Biochemist: The target is a PIN domain-containing protein from Halobacteriaceae.

Its sequence is: MVRAVVDANVLFADRSRRDAFHDRASESMDAVDQGDLPLVHVLSQNLMEALASIQKNTTWGRAVETFQYLEDSKNIELVHPTESDQADGQVIFIRERNLELADAVTAAYMNRVGIEYVYSFDDDFDRFDTITRLSTADNPYA

The starting binder is a helical minibinder of 63 residues: MSKKEEARELFLEFWEALMKNGDLERARELLDEIKRRFSSGPEKWLYLFGKYMYNYIEKRLKS

What does the site look like?

Structural biologist: It is mostly helical. The target's L47, M48, L51, W60, V64 and F67 form a hydrophobic surface, bordered by acidic E71 and D72 and by H80 in a loop. The binder faces it with its first and third helices. Every structure and effect here comes from prediction, and nothing has been measured.

Biochemist: Call the best design so far the template. What do the binder changes K20A, L46P and L48I do in the first trial?

Structural biologist: Computed binding goes down. K20 lies against the target's W60, whereas alanine only grazes Q55. P46 loses a faint contact with the target's F67 and E71, and proline may disturb the third helix. I48 still meets H80, as leucine does.

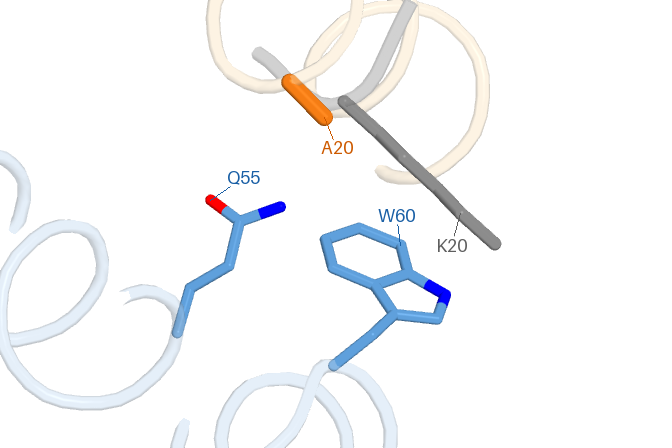
K20A near the target's Q55 and W60, with the old side chain gray, the new one orange and target residues blue. Each close-up shows one of several predicted models, with close polar atoms joined by dashes; some don't hold up in repeat predictions, and the text doesn't count them.

Biochemist: What about K4E, F11H and L48V?

Structural biologist: Predicted affinity is far lower, with no reliable placement of the binder. In the template, K4 forms a salt bridge with the target's D72, F11 rests on F67 and L48 on H80. Glutamate would face like charges, histidine is more polar and valine shorter, so any could contribute.

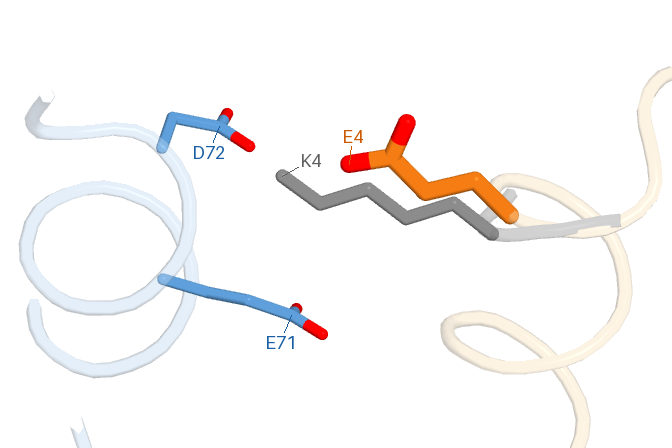
K4E, laid onto the template's pose, near the target's E71 and D72.

Biochemist: And R8H, L48Y and F49M?

Structural biologist: This variant ranks far lower, and its pose is uncertain. Histidine is shorter than R8 and mostly neutral, a poor substitute in salt bridges to the target's E71 and D72. Tyrosine adds bulk by H80, and methionine removes the ring that covers S44, L47 and M48.

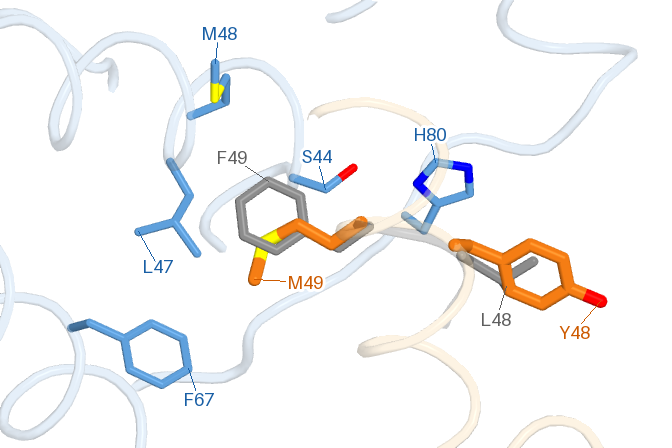
F49M and L48Y near the target's S44, L47, M48, F67 and H80.

Biochemist: How does a trial of F11I, L46Q, M53Q and Y56M fare?

Structural biologist: Predicted binding is greatly reduced, and no dependable complex emerges. The binder gives up F11's ring against the target's F67, and alters M53 and Y56, both on M48. Polar glutamines probably suit this greasy surface poorly, though the effects can't be separated.

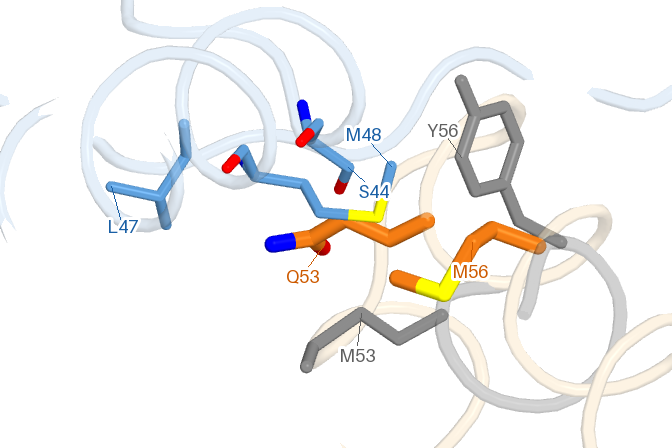
M53Q and Y56M, laid onto the template's pose, near the target's S44, L47 and M48.

Biochemist: What happens with W15G, M19K, F49Q and Y56W?

Structural biologist: Computed binding goes down sharply, leaving the pose unresolved. W15 covers the target's L51 and W60 and hydrogen-bonds to Q55, which glycine cannot do. F49 loses its ring, a charge arrives near A52, and a larger ring must fit by M48. Lost hydrophobic packing is a likely cause.

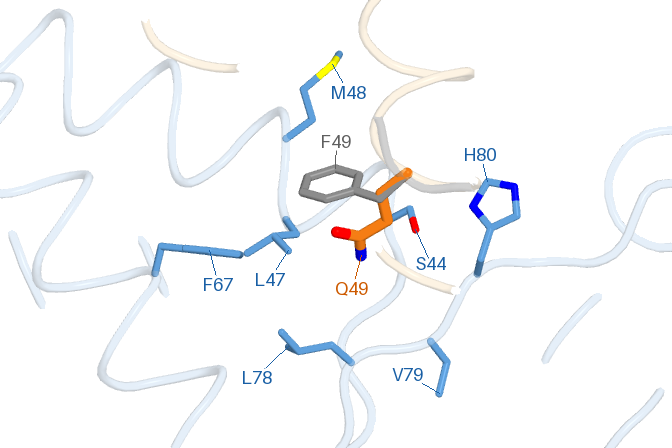
F49Q, laid onto the template's pose, near the target's L47, M48, F67 and H80.

Biochemist: What do K4R, E6R and W15F give?

Structural biologist: Predicted affinity is higher, and this becomes the template. F15 loses tryptophan's hydrogen bond to the target's Q55 but keeps L51 and W60 and adds V64, which the binder's L12 lets go. R4 trades the D72 salt bridge for a hydrogen bond to E71's backbone. R6 makes no lasting contact. The smaller ring may fit better, but it isn't tested alone.

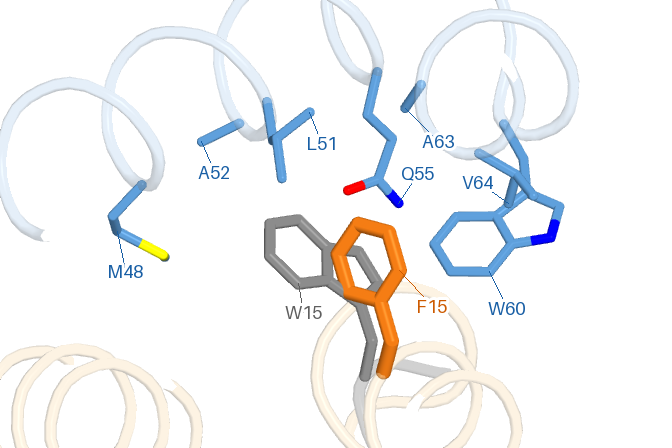
W15F near the target's L51, Q55, W60 and V64.

Biochemist: On that template, what about R8K and Y56K?

Structural biologist: The pair ranks far lower. K8 keeps the salt bridge to the target's D72 but loses E71, which R4 picks up. K56 lies against M48 as tyrosine does, while the binder's M19 slips off M48. These shifts hardly account for so large a drop.

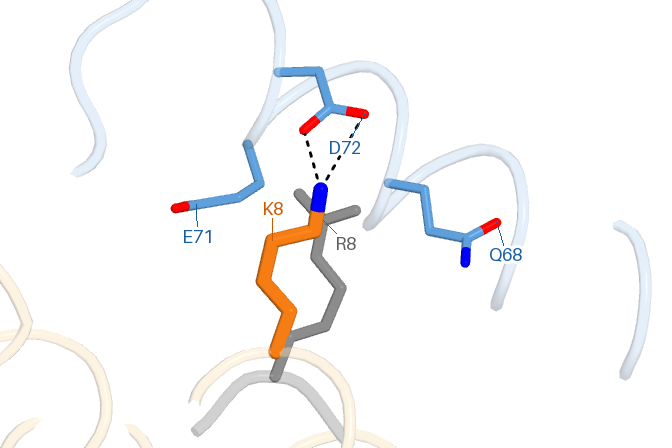
R8K near the target's Q68, E71 and D72.

Biochemist: And R8K and Y56K together with E5Q?

Structural biologist: Again, predicted binding is much reduced. Position 5 has no stable target contact with either residue, and R4, K8 and K56 behave as in the previous trial. The binder's Y52 gains the target's H80, while W45 loses F67. E5Q doesn't rescue the pair.

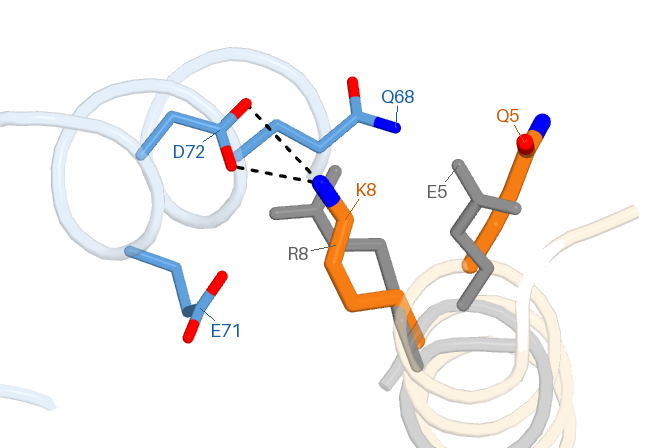
R8K and E5Q with the target's Q68, E71 and D72.

Biochemist: What comes of R8M, L46R and F49Y?

Structural biologist: Computed binding goes down steeply, with no trustworthy pose. Methionine cannot form R8's salt bridges to the target's E71 and D72. Arginine brings a charge near F67, and tyrosine adds a hydroxyl where F49 sits among L47, M48 and L51. Burying those polar groups could be costly.

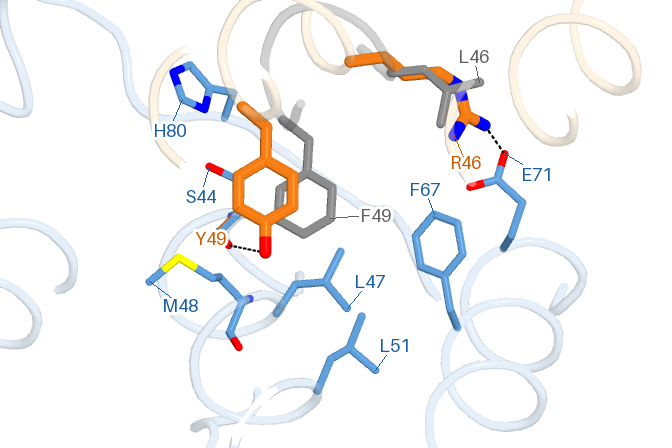
F49Y and L46R near the target's L47, M48, L51, F67 and E71.

Biochemist: What about R8K with G50S?

Structural biologist: Predicted binding is improved, and both changes enter the template. Here K8 keeps the salt bridges to the target's E71 and D72 and also leans on F67. The binder's R4 gains a bridge to E71, and Y52 reaches H80. S50 makes no lasting target contact, though replacing glycine may steady the helix. Lysine can evidently serve at position 8, depending on what accompanies it.

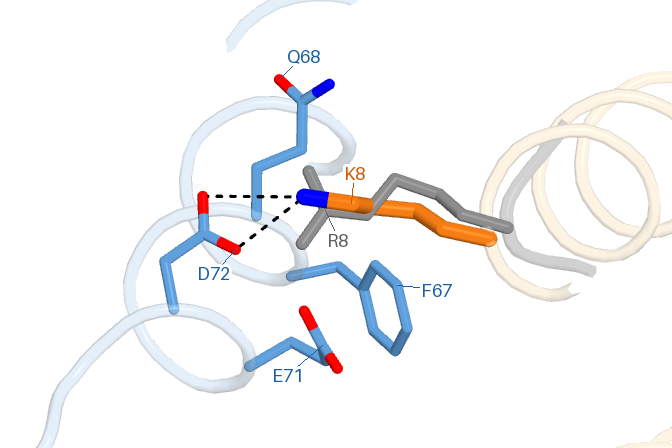
R8K near the target's F67, Q68, E71 and D72.

Biochemist: How do E9A, K35E, E43Q and Y56K fare?

Structural biologist: Computed binding goes up, so all four are carried forward. The binder's loop residue E43 sits near the target's E71, and glutamine plausibly relieves that repulsion. Positions 9 and 35 stay off the interface, K56 keeps the M48 contact, and L12 regains V64. K8 and K56 now coexist in a higher-ranking design, so their earlier cost seems to depend on context.

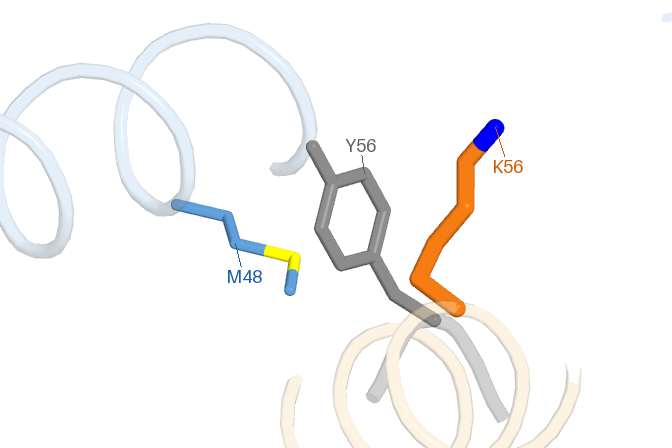
Y56K beside the target's M48.

Biochemist: What do L12Y and Y52R do?

Structural biologist: Predicted affinity is far lower, and the binder has no convincing placement. Tyrosine may be too bulky where L12 meets the target's V64. Y52 spreads across S44, Q45, M48 and H80, and a flexible, charged arginine may not replace that broad ring.

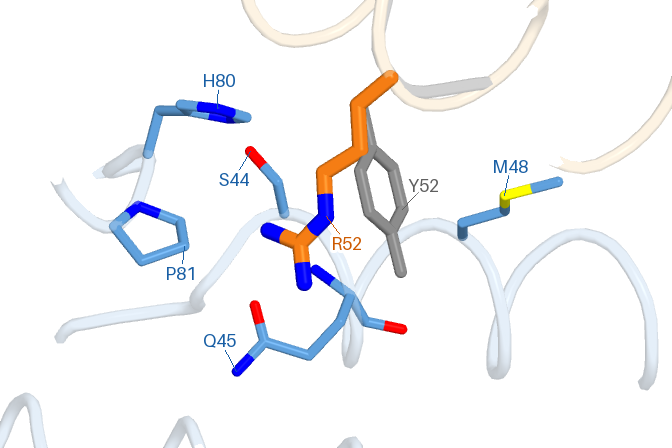
Y52R, laid onto the template's pose, near the target's S44, Q45, M48 and H80.

Biochemist: And F11I, K20R and K56N?

Structural biologist: The design ranks far lower, without a reliable pose. F11 again loses its ring against the target's F67. Arginine alters the contact with W60, and asparagine may be too short for M48. Both trials containing F11I fall heavily, which casts suspicion on it without isolating it.

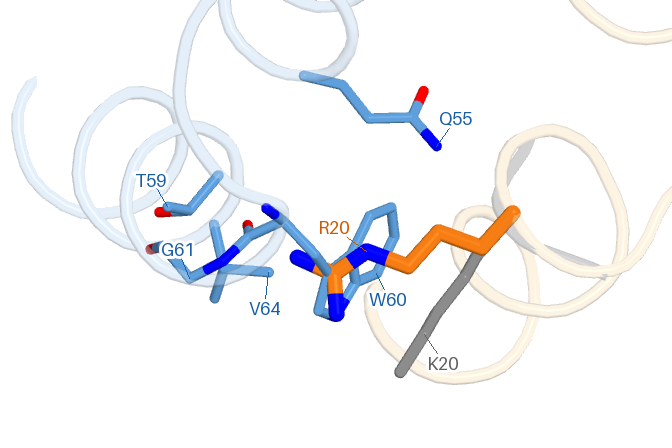
K20R, laid onto the template's pose, near the target's Q55, W60 and V64.

Biochemist: What about S2T, G22K and R37K?

Structural biologist: Predicted affinity is higher, making this the template. Positions 2 and 22 are in binder loops and 37 is in its second helix. None holds a target contact before or after, so the contacts don't explain the gain.

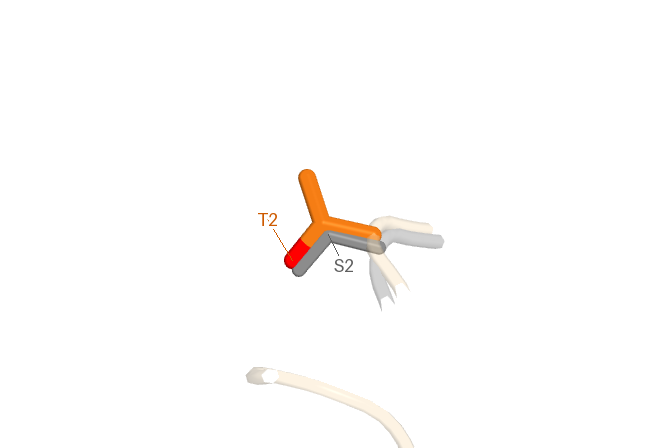
S2T, with no target residue close enough to draw.

Biochemist: What follows from E13K and I57V?

Structural biologist: Predicted binding is essentially unchanged, and the template stays. Position 13 reverses its charge without engaging the target. I57 rests on the target's M48, while the shorter valine only brushes it, so full contact there seems dispensable.

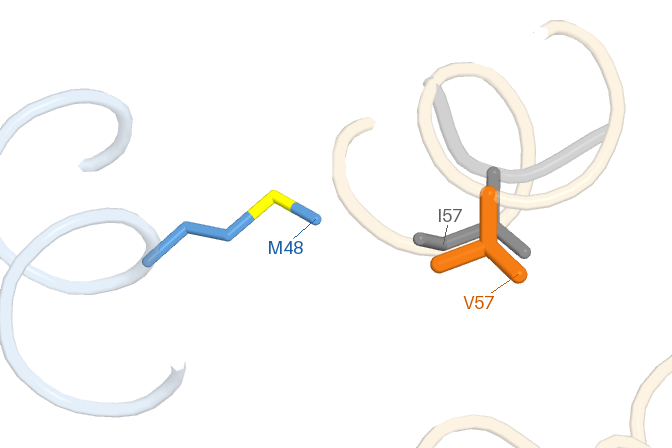
I57V beside the target's M48.

Biochemist: And I57V with K3E and N55E?

Structural biologist: It ranks about level, so the changes aren't kept. V57 again loosens contact with the target's M48. Neither new glutamate has a lasting target contact, which may be why the added negative charge is tolerated.

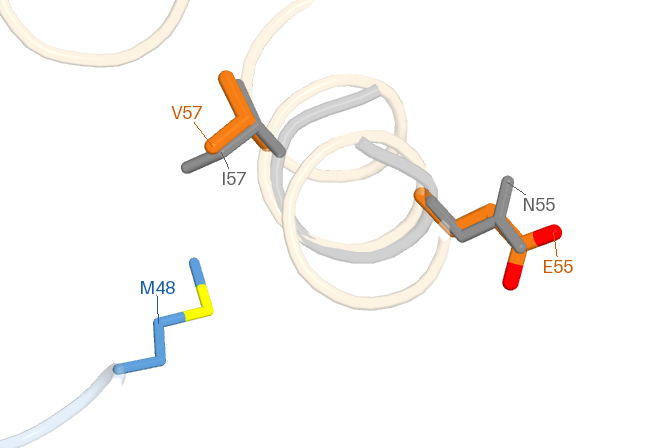
I57V and N55E with the target's M48.

Biochemist: What happens with E16F and M53Y?

Structural biologist: Computed binding goes down a long way, and the pose becomes uncertain. In the template, E16 lies against the target's W60 and M53 against M48. Both become bulky, rigid rings, which may crowd surfaces that already fit.

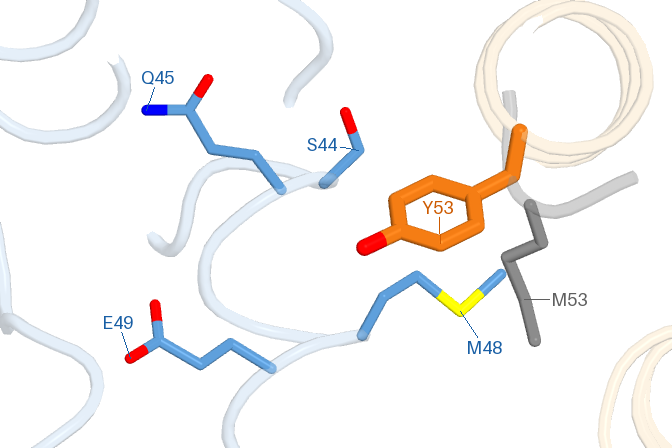
M53Y near the target's S44, Q45, M48 and E49.

Biochemist: How about E5Q, L30F and I57V?

Structural biologist: Predicted binding is greatly reduced. Positions 5 and 30 stay clear of the target, V57 only skims its M48, and the binder's F15 loses V64. Since I57V is tolerated in other trials, I suspect L30F, whose larger ring in the second helix could shift the binder's own packing.

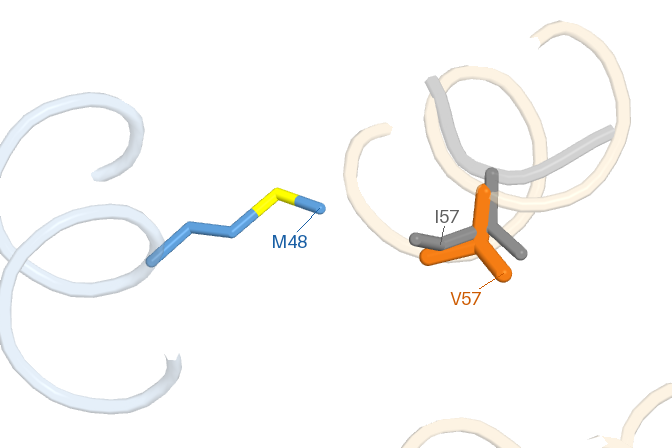
I57V next to the target's M48.

Biochemist: And K3E, E5Q and S40E?

Structural biologist: Predicted affinity is about the same, and the template stands. None of these positions holds a target contact, before or after. E5Q is tolerated here, which adds to the suspicion about L30F.

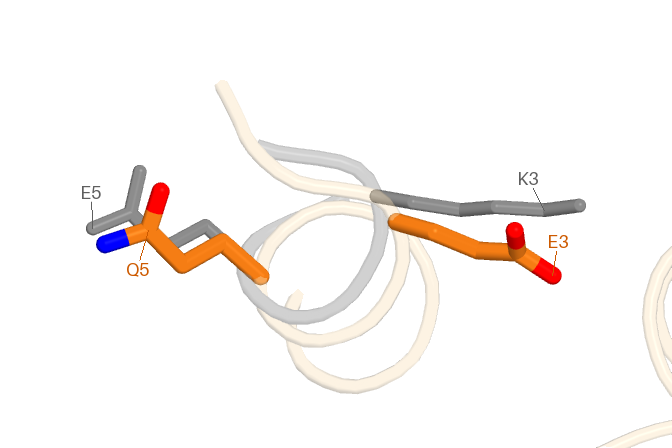
K3E and E5Q, with no target residue close enough to draw.

Biochemist: Which design is best overall?

Structural biologist: The template carrying S2T, K4R, E6R, R8K, E9A, W15F, G22K, K35E, R37K, E43Q, G50S and Y56K. It ranks far higher than the start, and its interface is predicted with confidence.

Its sequence is: MTKRERAKALFLEFFEALMKNKDLERARELLDEIERKFSSGPQKWLYLFSKYMYNKIEKRLKS

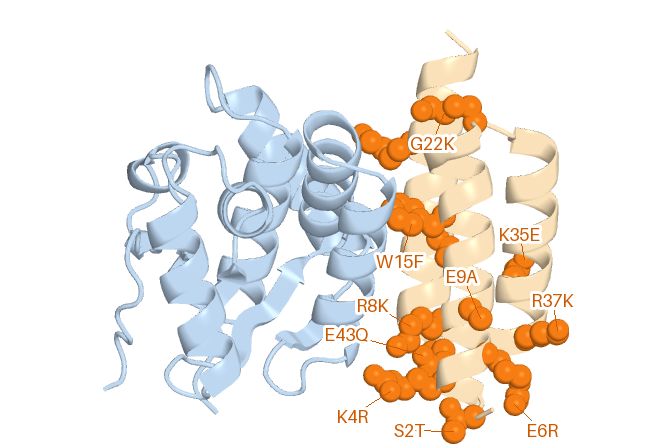
The final complex, with the target pale blue, the binder pale orange and side chains that differ from the start as orange spheres.

Biochemist: So what does this target want from a binder?

Structural biologist: The predictions favor a close-fitting hydrophobic face with positive charge at one edge. Long basic side chains at binder positions 4 and 8 pair with the target's E71 and D72, with a neutral residue nearby at 43.

Aromatic rings carry the center. The binder's F11 and W45 meet the target's F67, helped by L12 and L46. F15 covers L51, W60, A63 and V64, F49 covers S44, L47 and M48, and Y52 spans Q45, M48 and H80. Flexible chains complete the fit, with M53 and K56 on the target's M48, M19 on A52, and E16 and K20 on W60.

The predictions argue against losing the positive charges, replacing the central rings with small or polar groups, putting proline in the third helix, or adding bulk at binder positions 12, 16, 30, 48 and 53. Each warning comes from changes made in combination, so it applies more firmly to the pattern than to any single residue.